Researcher: The target is an invasion protein from an unclassified Leisingera, possibly a single domain: MFKVLVAATAMVVLATASQAKPKQVAKHSNWSVLCDRKTGECSATQKLRAAGKDTIEISGFPVQAGEAAAGLEITVPGNALLKPGITISIDGGTLLGYDYTVCQKSRCLIQLGLTKKTLKKYLSGKTGEIHYYLFDDPYVHRTARFSLSGFSAAFADVEHRAGPRRVHSH

The starting design is an 81-residue minibinder: SSRSIRFKVKLYANDKDYYYSSIIFADAPKDSKSNFSSLIKFFLFFLKRLLSFFSSSSFSLTVTVIVEDDDDDKDYDARLG

Structure prediction before any mutation:
């Protein structure tokens, strides 16, 4: 039985002239700090190739909202089998399941939030695993292993760049 | 036990409707409280990033926040086989 809390409707009209490639401003072992050239917003990003040449991208960024301590965005190949979603574990620990957010042509996106508890596992962990399926070969359980080496440093770097706003030039 | 918090979004763009959902917290404690304004802040963070995923000059959005009590152990989810 599900509980539905609130529906809110907003119309947002945005004129998007271009999508600038993000700028790499730092590298911490296996994690890069990428910043949006227009907004200056940054993330800690790892791009990897899983077995079978699957391109996987993981981006983490701080979020201070409610129970969230971080946001995480993951892309997997566009031919992802959607119904199972993905699961993630850190250092062989508890599997956490997530739904796909949207798929376009070459990639599918998962947006998720990390609680303080789960973020701490990423910050102190060594290896993560993302488990997924592709519809081309739906019986094959696929695993993308990613390194957490440098994640804590990259995440802290991102936090530093999102620090106190400059109200006046100093 | 734990609970899940999910956003459901209807996005109108490029003369089409898009529907998606996302589990925001798969391990939120049942006794914790997420007030509505905190959930909206978190949604706005993701909304901005989601819009960059689409190539469109205009959007119309409907957002529903769903909180699900999940009494199942998240160690292994049946969705994964």
């Amino acid at each position: 039985m599900f509980k539905v809390l609130v529906a809110a409707t907003a119309m947002v009209v945005l004129a998007t002239a271009s999508q600038a490639k993000p700028k790499q401003v730092a590298k911490h072992s296996n994690w890069s700090v990428l910043c949006d050239r227009k907004t200056g917003e940054c993330s800690a990003t790892q791009k990897l190739r899983a077995a079978g040449k699957d391109t996987i991208e993981i981006s983490g960024f701080p979020v201070q909202a409610g129970e969230a301590a971080a946001g995480l965005e993951i892309t997997v190949p566009g031919n992802a089998l959607l119904k199972p979603g993905i699961t993630i574990s850190i250092d062989g620990g508890t599997l956490l399941g997530y739904d796909y957010t949207v798929c376009q042509k070459s990639r599918c996106l998962i947006q998720l939030g990390l609680t303080k508890k789960t973020l701490k596992k990423y910050l102190s962990g060594k290896t993560g695993e993302i488990h997924y399926y592709l519809f081309d070969d739906p019986y094959v359980h696929r695993t993308a292993r990613f390194s957490l080496s440098g994640f804590s440093a990259a995440f802290a770097d991102v936090e530093h760049r999102a620090g106190p706003r400059r109200v006046h030039s100093h | 036990s734990s609970r899940s918090i999910r956003f459901k979004v209807k996005l109108y763009a490029n003369d089409k409707d898009y529907y998606y959902s996302s589990i925001i917290f798969a391990d939120a404690p049942k006794d914790s409280k997420s007030n509505f304004s905190s959930l909206i802040k978190f949604f706005l963070f993701f909304l901005k990033r989601l819009l960059s995923f689409f190539s469109s000059s205009s959007f119309s959005l409907t957002v529903t926040v769903i909180v699900e009590d999940d009494d199942d152990d998240k160690d292994y989810d049946a969705r994964l086989g």

How does it sit?

Modeller: It finds no reliable placement. All structures and binding effects here are computed, not measured in a laboratory.

Researcher: Take F36L/F53S, in the binder's helix, where neither phenylalanine has defined contacts. Is that a predicted gain, a loss, or neutral?

Modeller: Neutral. The binder remains unplaced, so we keep the start.

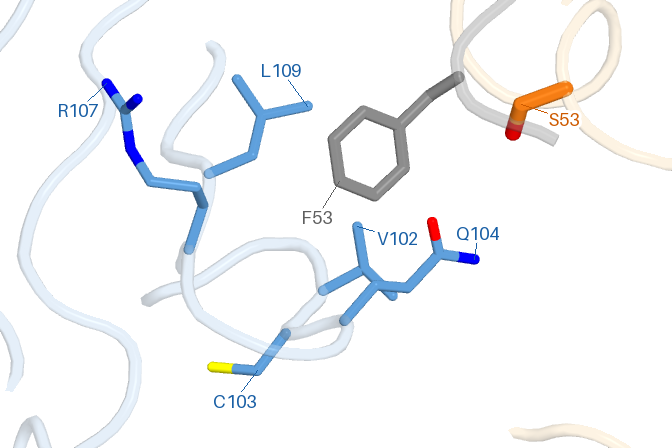
F53S near target V102, Q104, R107 and L109, with the old side chain gray, the new one orange and target residues blue. Throughout, dashed lines are the polar contacts of just the one model drawn; a bond that most other predictions lack is treated as absent in the text.

Researcher: R6F changes the first strand, also without defined contacts. Is it predicted to bind less well?

Modeller: No, about as well. There is still no settled pose to interpret, and the start stays.

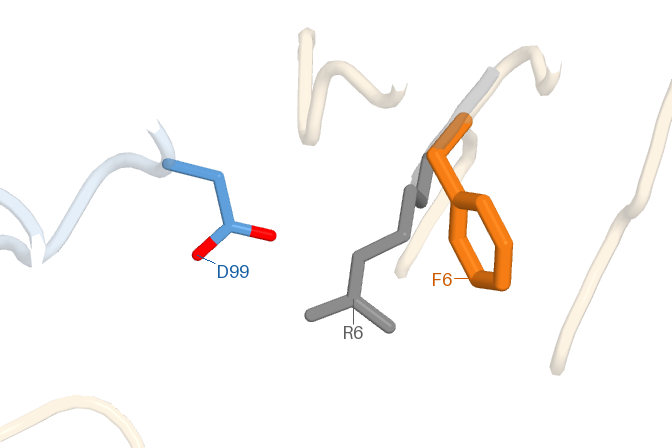
R6F beside target D99.

Researcher: If the binder carried S32K/F46M, at a loop and a helix position with no known partners, would predicted binding strengthen?

Modeller: Yes, and this becomes the working design. A pose emerges: K32 lies against target E67, while M46 packs against target F61 and Q111, with a backbone hydrogen bond to Q111. Flexible methionine may fit where a rigid ring cannot, though either mutation could be responsible.

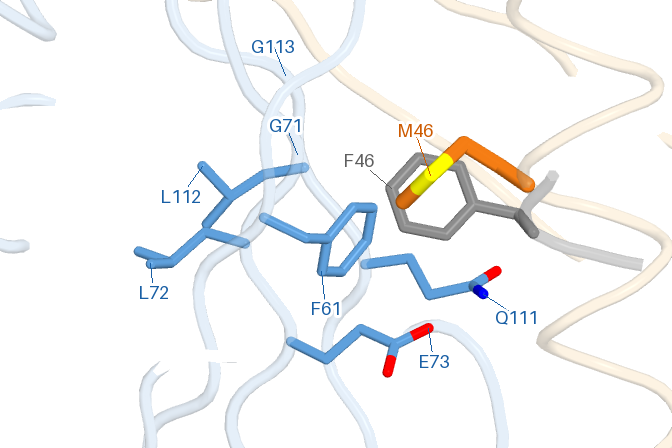
F46M among target F61, E73 and Q111.

Researcher: Next is S21A/A28L/V63E. S21 grazes target T101, A28 grazes target E67 and T115, and V63 pairs backbones with target A8. Would the variant outcompete the working design?

Modeller: Plausibly, the predictions say, so we carry it forward. A21 packs on T101 and L28 on E67, while E63 has no lasting contact. Binder F25, A26 and F36 lose packing on target L114, L96 and V6, respectively. The snugger nonpolar contacts may outweigh that, but no mutation is isolated.

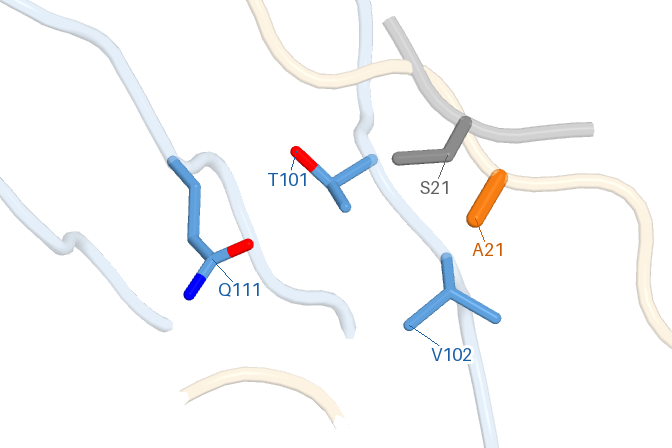
S21A near target T101, V102 and Q111.

Researcher: D27 hydrogen-bonds to target T118, F36 has no stable partner, and D70 brushes target M1. Tell me if D27T/F36M/D70T compromises predicted binding.

Modeller: It does, severely. T27 only skims target L96, T115 and T118, M36 skims target V4 and V6, and T70 still brushes M1. Losing aspartate's hydrogen bond is a possible cause, entangled with the other changes.

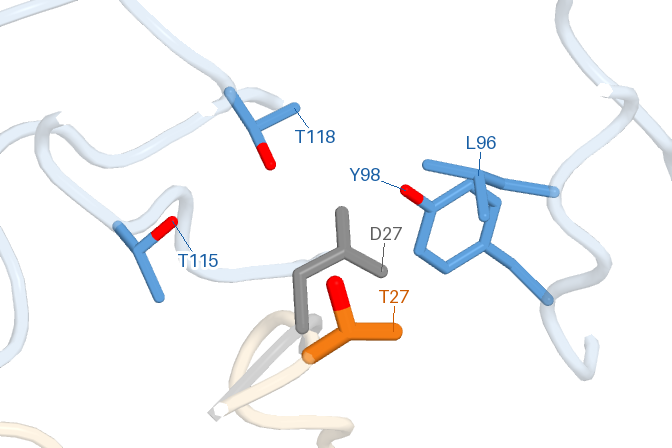
D27T near target L96, Y98, T115 and T118.

Researcher: Loop residue K33 makes no lasting contact. How would you label K33M?

Modeller: A predicted loss. M33 packs on target E67 and binder F42 gains target A68, which doesn't explain the drop. Perhaps a positive charge is useful near E67.

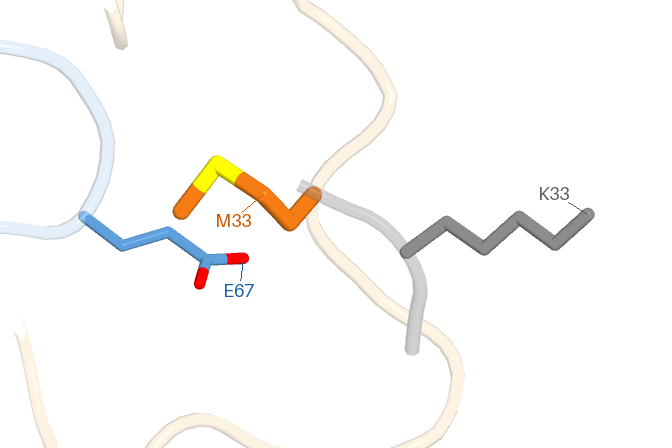
K33M beside target E67.

Researcher: Consider K33E/S38P/F42H. K33 is free, S38 grazes target A65 and G66, and F42 rests on target G113. Is binding expected to be weaker?

Modeller: Yes, far weaker, with no dependable pose. Proline could disrupt the helix, histidine is more polar than phenylalanine, and glutamate could repel target E67. Their shares can't be separated.

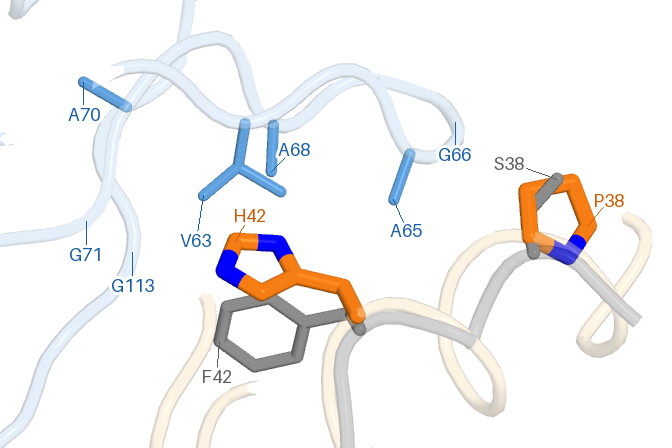
F42H and S38P near target A65, G66, A68 and G113.

Researcher: F25, in the second strand, packs against target E67, A68 and G113. Would F25R strengthen predicted binding?

Modeller: No, it would weaken greatly, and the pose dissolves. Alanine and glycine offer a nonpolar surface, probably a poor place to bury a charge.

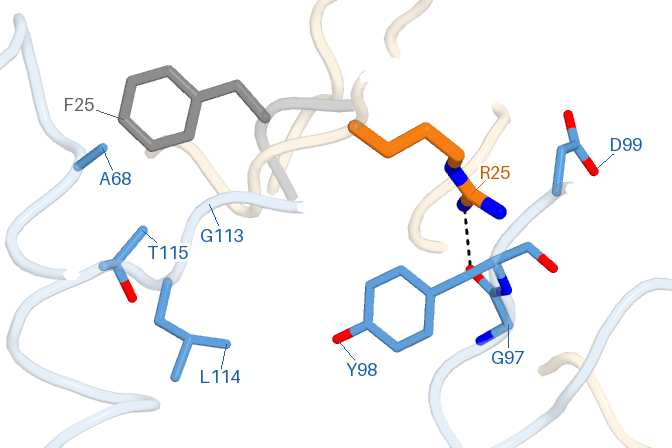
F25R near target A68, Y98 and G113.

Researcher: Loop residue F54 lies against target V102 and Q104. Would F54Y outcompete the working design?

Modeller: It is predicted to lose heavily. Tyrosine keeps the same partners, so contacts don't explain it. Its hydroxyl may be crowded or lack a hydrogen-bond partner.

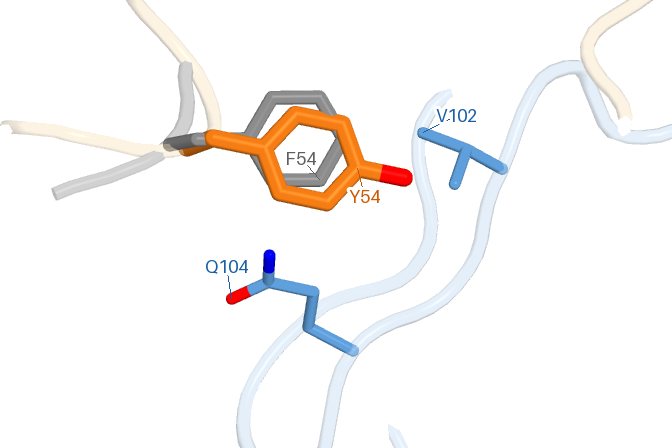
F54Y against target V102 and Q104.

Researcher: S38 only just reaches target A65 and G66. Does S38D compromise modelled binding?

Modeller: No, it strengthens it, giving a new working design. D38 packs against both. Binder F36 gains target V6, F42 gains target A68, and F59 pairs backbones with target L14. Aspartate may steady the early part of the helix against that target loop.

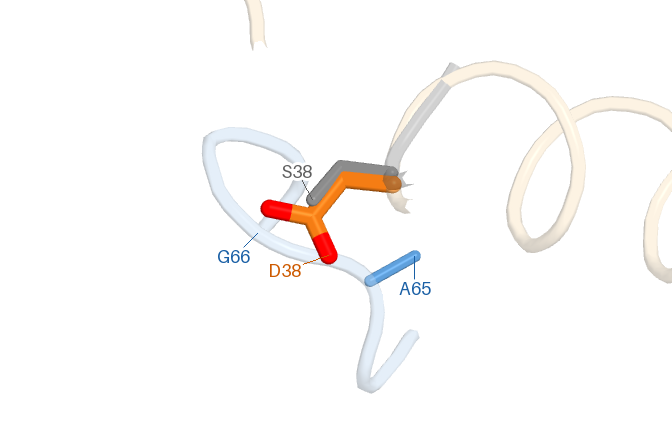
S38D beside target A65 and G66.

Researcher: Y19, in the second strand, lightly touches target Q104. Is Y19M a gain, a loss, or neutral?

Modeller: A predicted loss. M19 packs on target V102, and binder L51 shifts from target L14 to V13. Binder F53 loses Q104 and F36 loses target V6. The tyrosine ring may help position its neighbours.

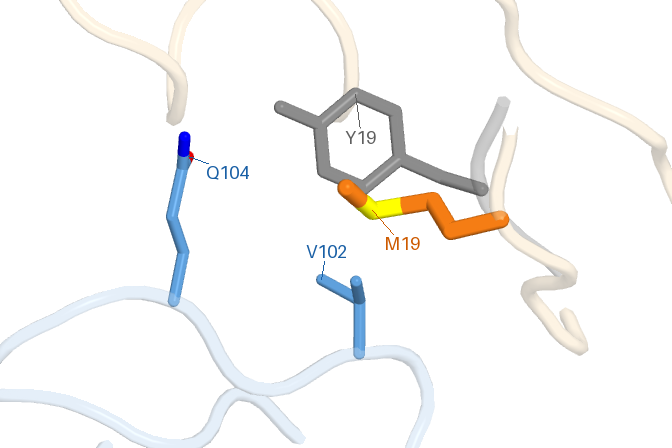
Y19M near target V102 and Q104.

Researcher: Back to F54, on target V102 and Q104. Is F54S expected to bind less well?

Modeller: Yes, much less. Serine merely brushes target A17 and Q104. Binder L61 gains target M11, but L51 and F53 lose packing, and S57 loses its backbone bond to target T16. Taken with tyrosine, this suggests the site needs bulk without a hydroxyl.

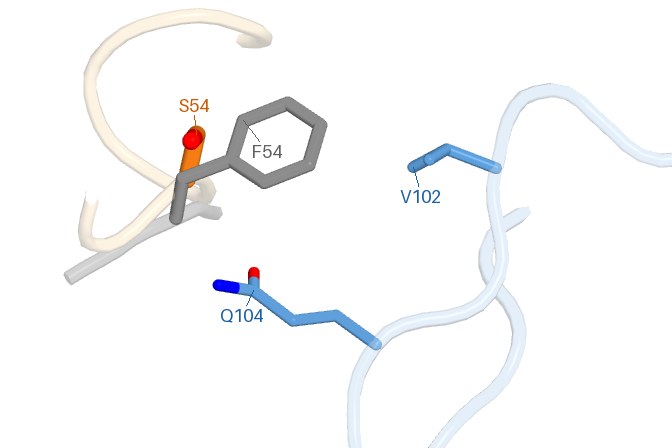
F54S near target V102 and Q104.

Researcher: Helix residue L50 packs on target T101, and L61, in the third strand, pairs backbones with target V12. Would L50V/L61I make predicted binding stronger?

Modeller: No, far weaker. V50 only grazes target T101, V102 and Q111, and I61 packs on V12 without the backbone bond. Valine's shorter reach or the lost pairing could be responsible.

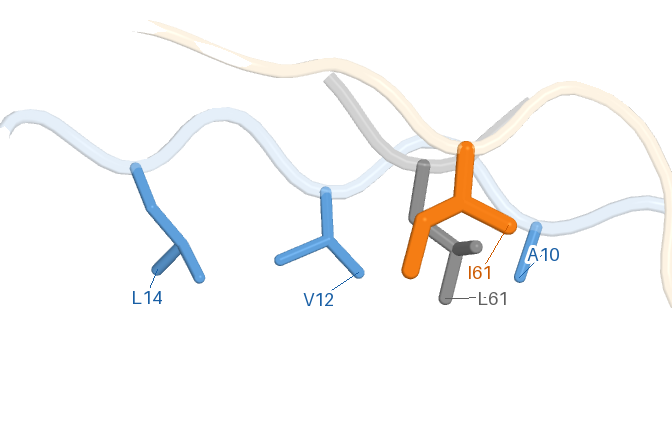
L61I near target A10, V12 and L14.

Researcher: I66 both packs and pairs backbones with target L5 and V6. Would I66T outcompete the working design?

Modeller: It would plausibly lose, by prediction. T66 keeps only packing on L5. Binder K32 gains a salt bridge to target E67 and F59 a backbone bond to target A15, but F36, F42 and L51 lose packing. Smaller, polar threonine probably holds this hydrophobic strand less firmly.

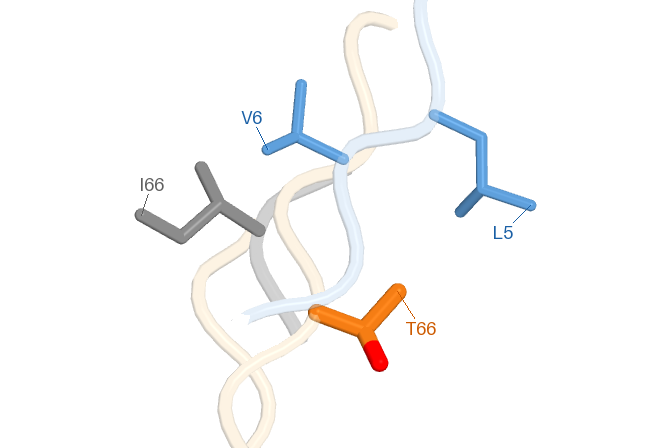
I66T near target L5 and V6, with the old binder laid onto the new pose.

Researcher: Y19 still just touches target Q104. Tell me if Y19D compromises predicted binding.

Modeller: Yes, badly. D19 has no stable contact. Binder I66 loses its hold on target L5, and V67 slips from target F2 to K3. As with methionine, removing the ring seems to unsettle distant contacts.

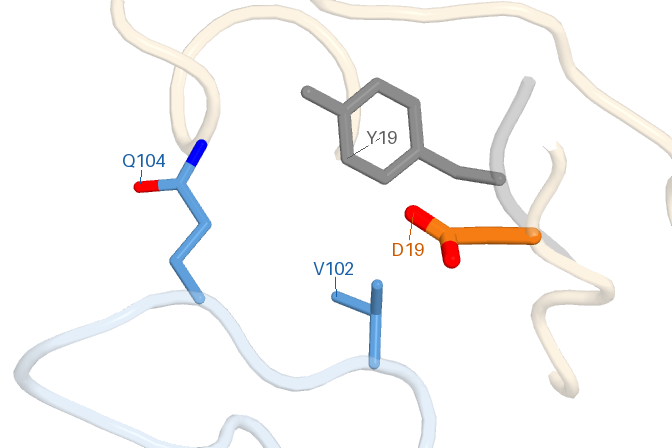
Y19D near target V102 and Q104.

Researcher: F25 now packs on target E67, A68, G113 and T115. What label does F25L get?

Modeller: A predicted gain, and we keep it. Leucine packs on just A68 and G113. Unlike arginine it stays nonpolar, and it may fit more comfortably than phenylalanine.

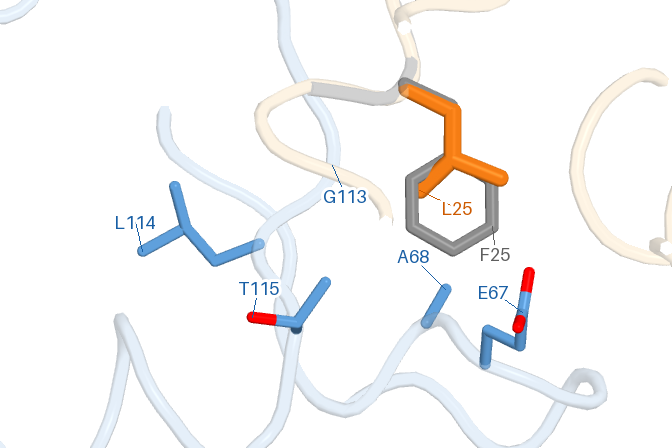
F25L near target E67, A68, G113 and T115.

Researcher: Which design is best overall?

Modeller: That one, carrying S21A/F25L/A28L/S32K/S38D/F46M/V63E. It has a confident pose and is predicted to bind far better than the start: SSRSIRFKVKLYANDKDYYYASIILADLPKDKKSNFSDLIKFFLFMLKRLLSFFSSSSFSLTETVIVEDDDDDKDYDARLG

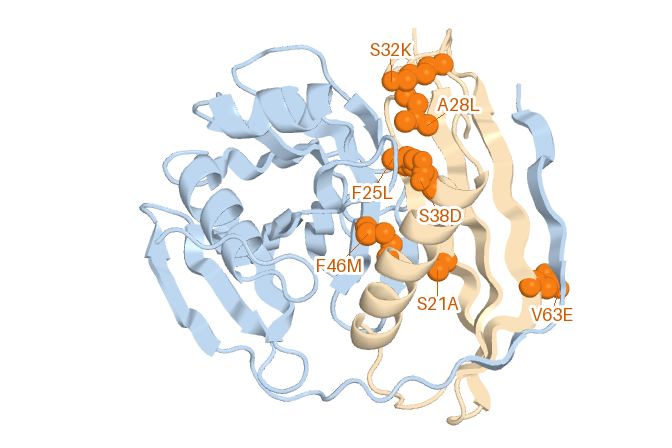
The final complex, target pale blue and binder pale orange, with side chains that differ from the start as orange spheres.

Researcher: What does this target want from a binder?

Modeller: The predictions favor backbone pairing in two places: binder F59 through D70 along target M1 to V13, and binder S22, I24 and A26 with target T101, Q111 and G113.

They favor nonpolar side chains around those strands: L25 and F42 on target A68 and G113, F45 and M46 on target F61, F53 and F54 on target V102 and Q104, and I66 on target L5 and V6. Binder D38 suits target A65 and G66, and Y19 hydrogen-bonds to target Q104. Binder R3, R6, K48 and R49 form salt bridges with target E67, D99, E41 and E73, respectively, though their individual worth is unestablished.

They disfavor arginine at binder position 25, methionine at 33, tyrosine or serine at 54, threonine at 66, and methionine or aspartate at 19.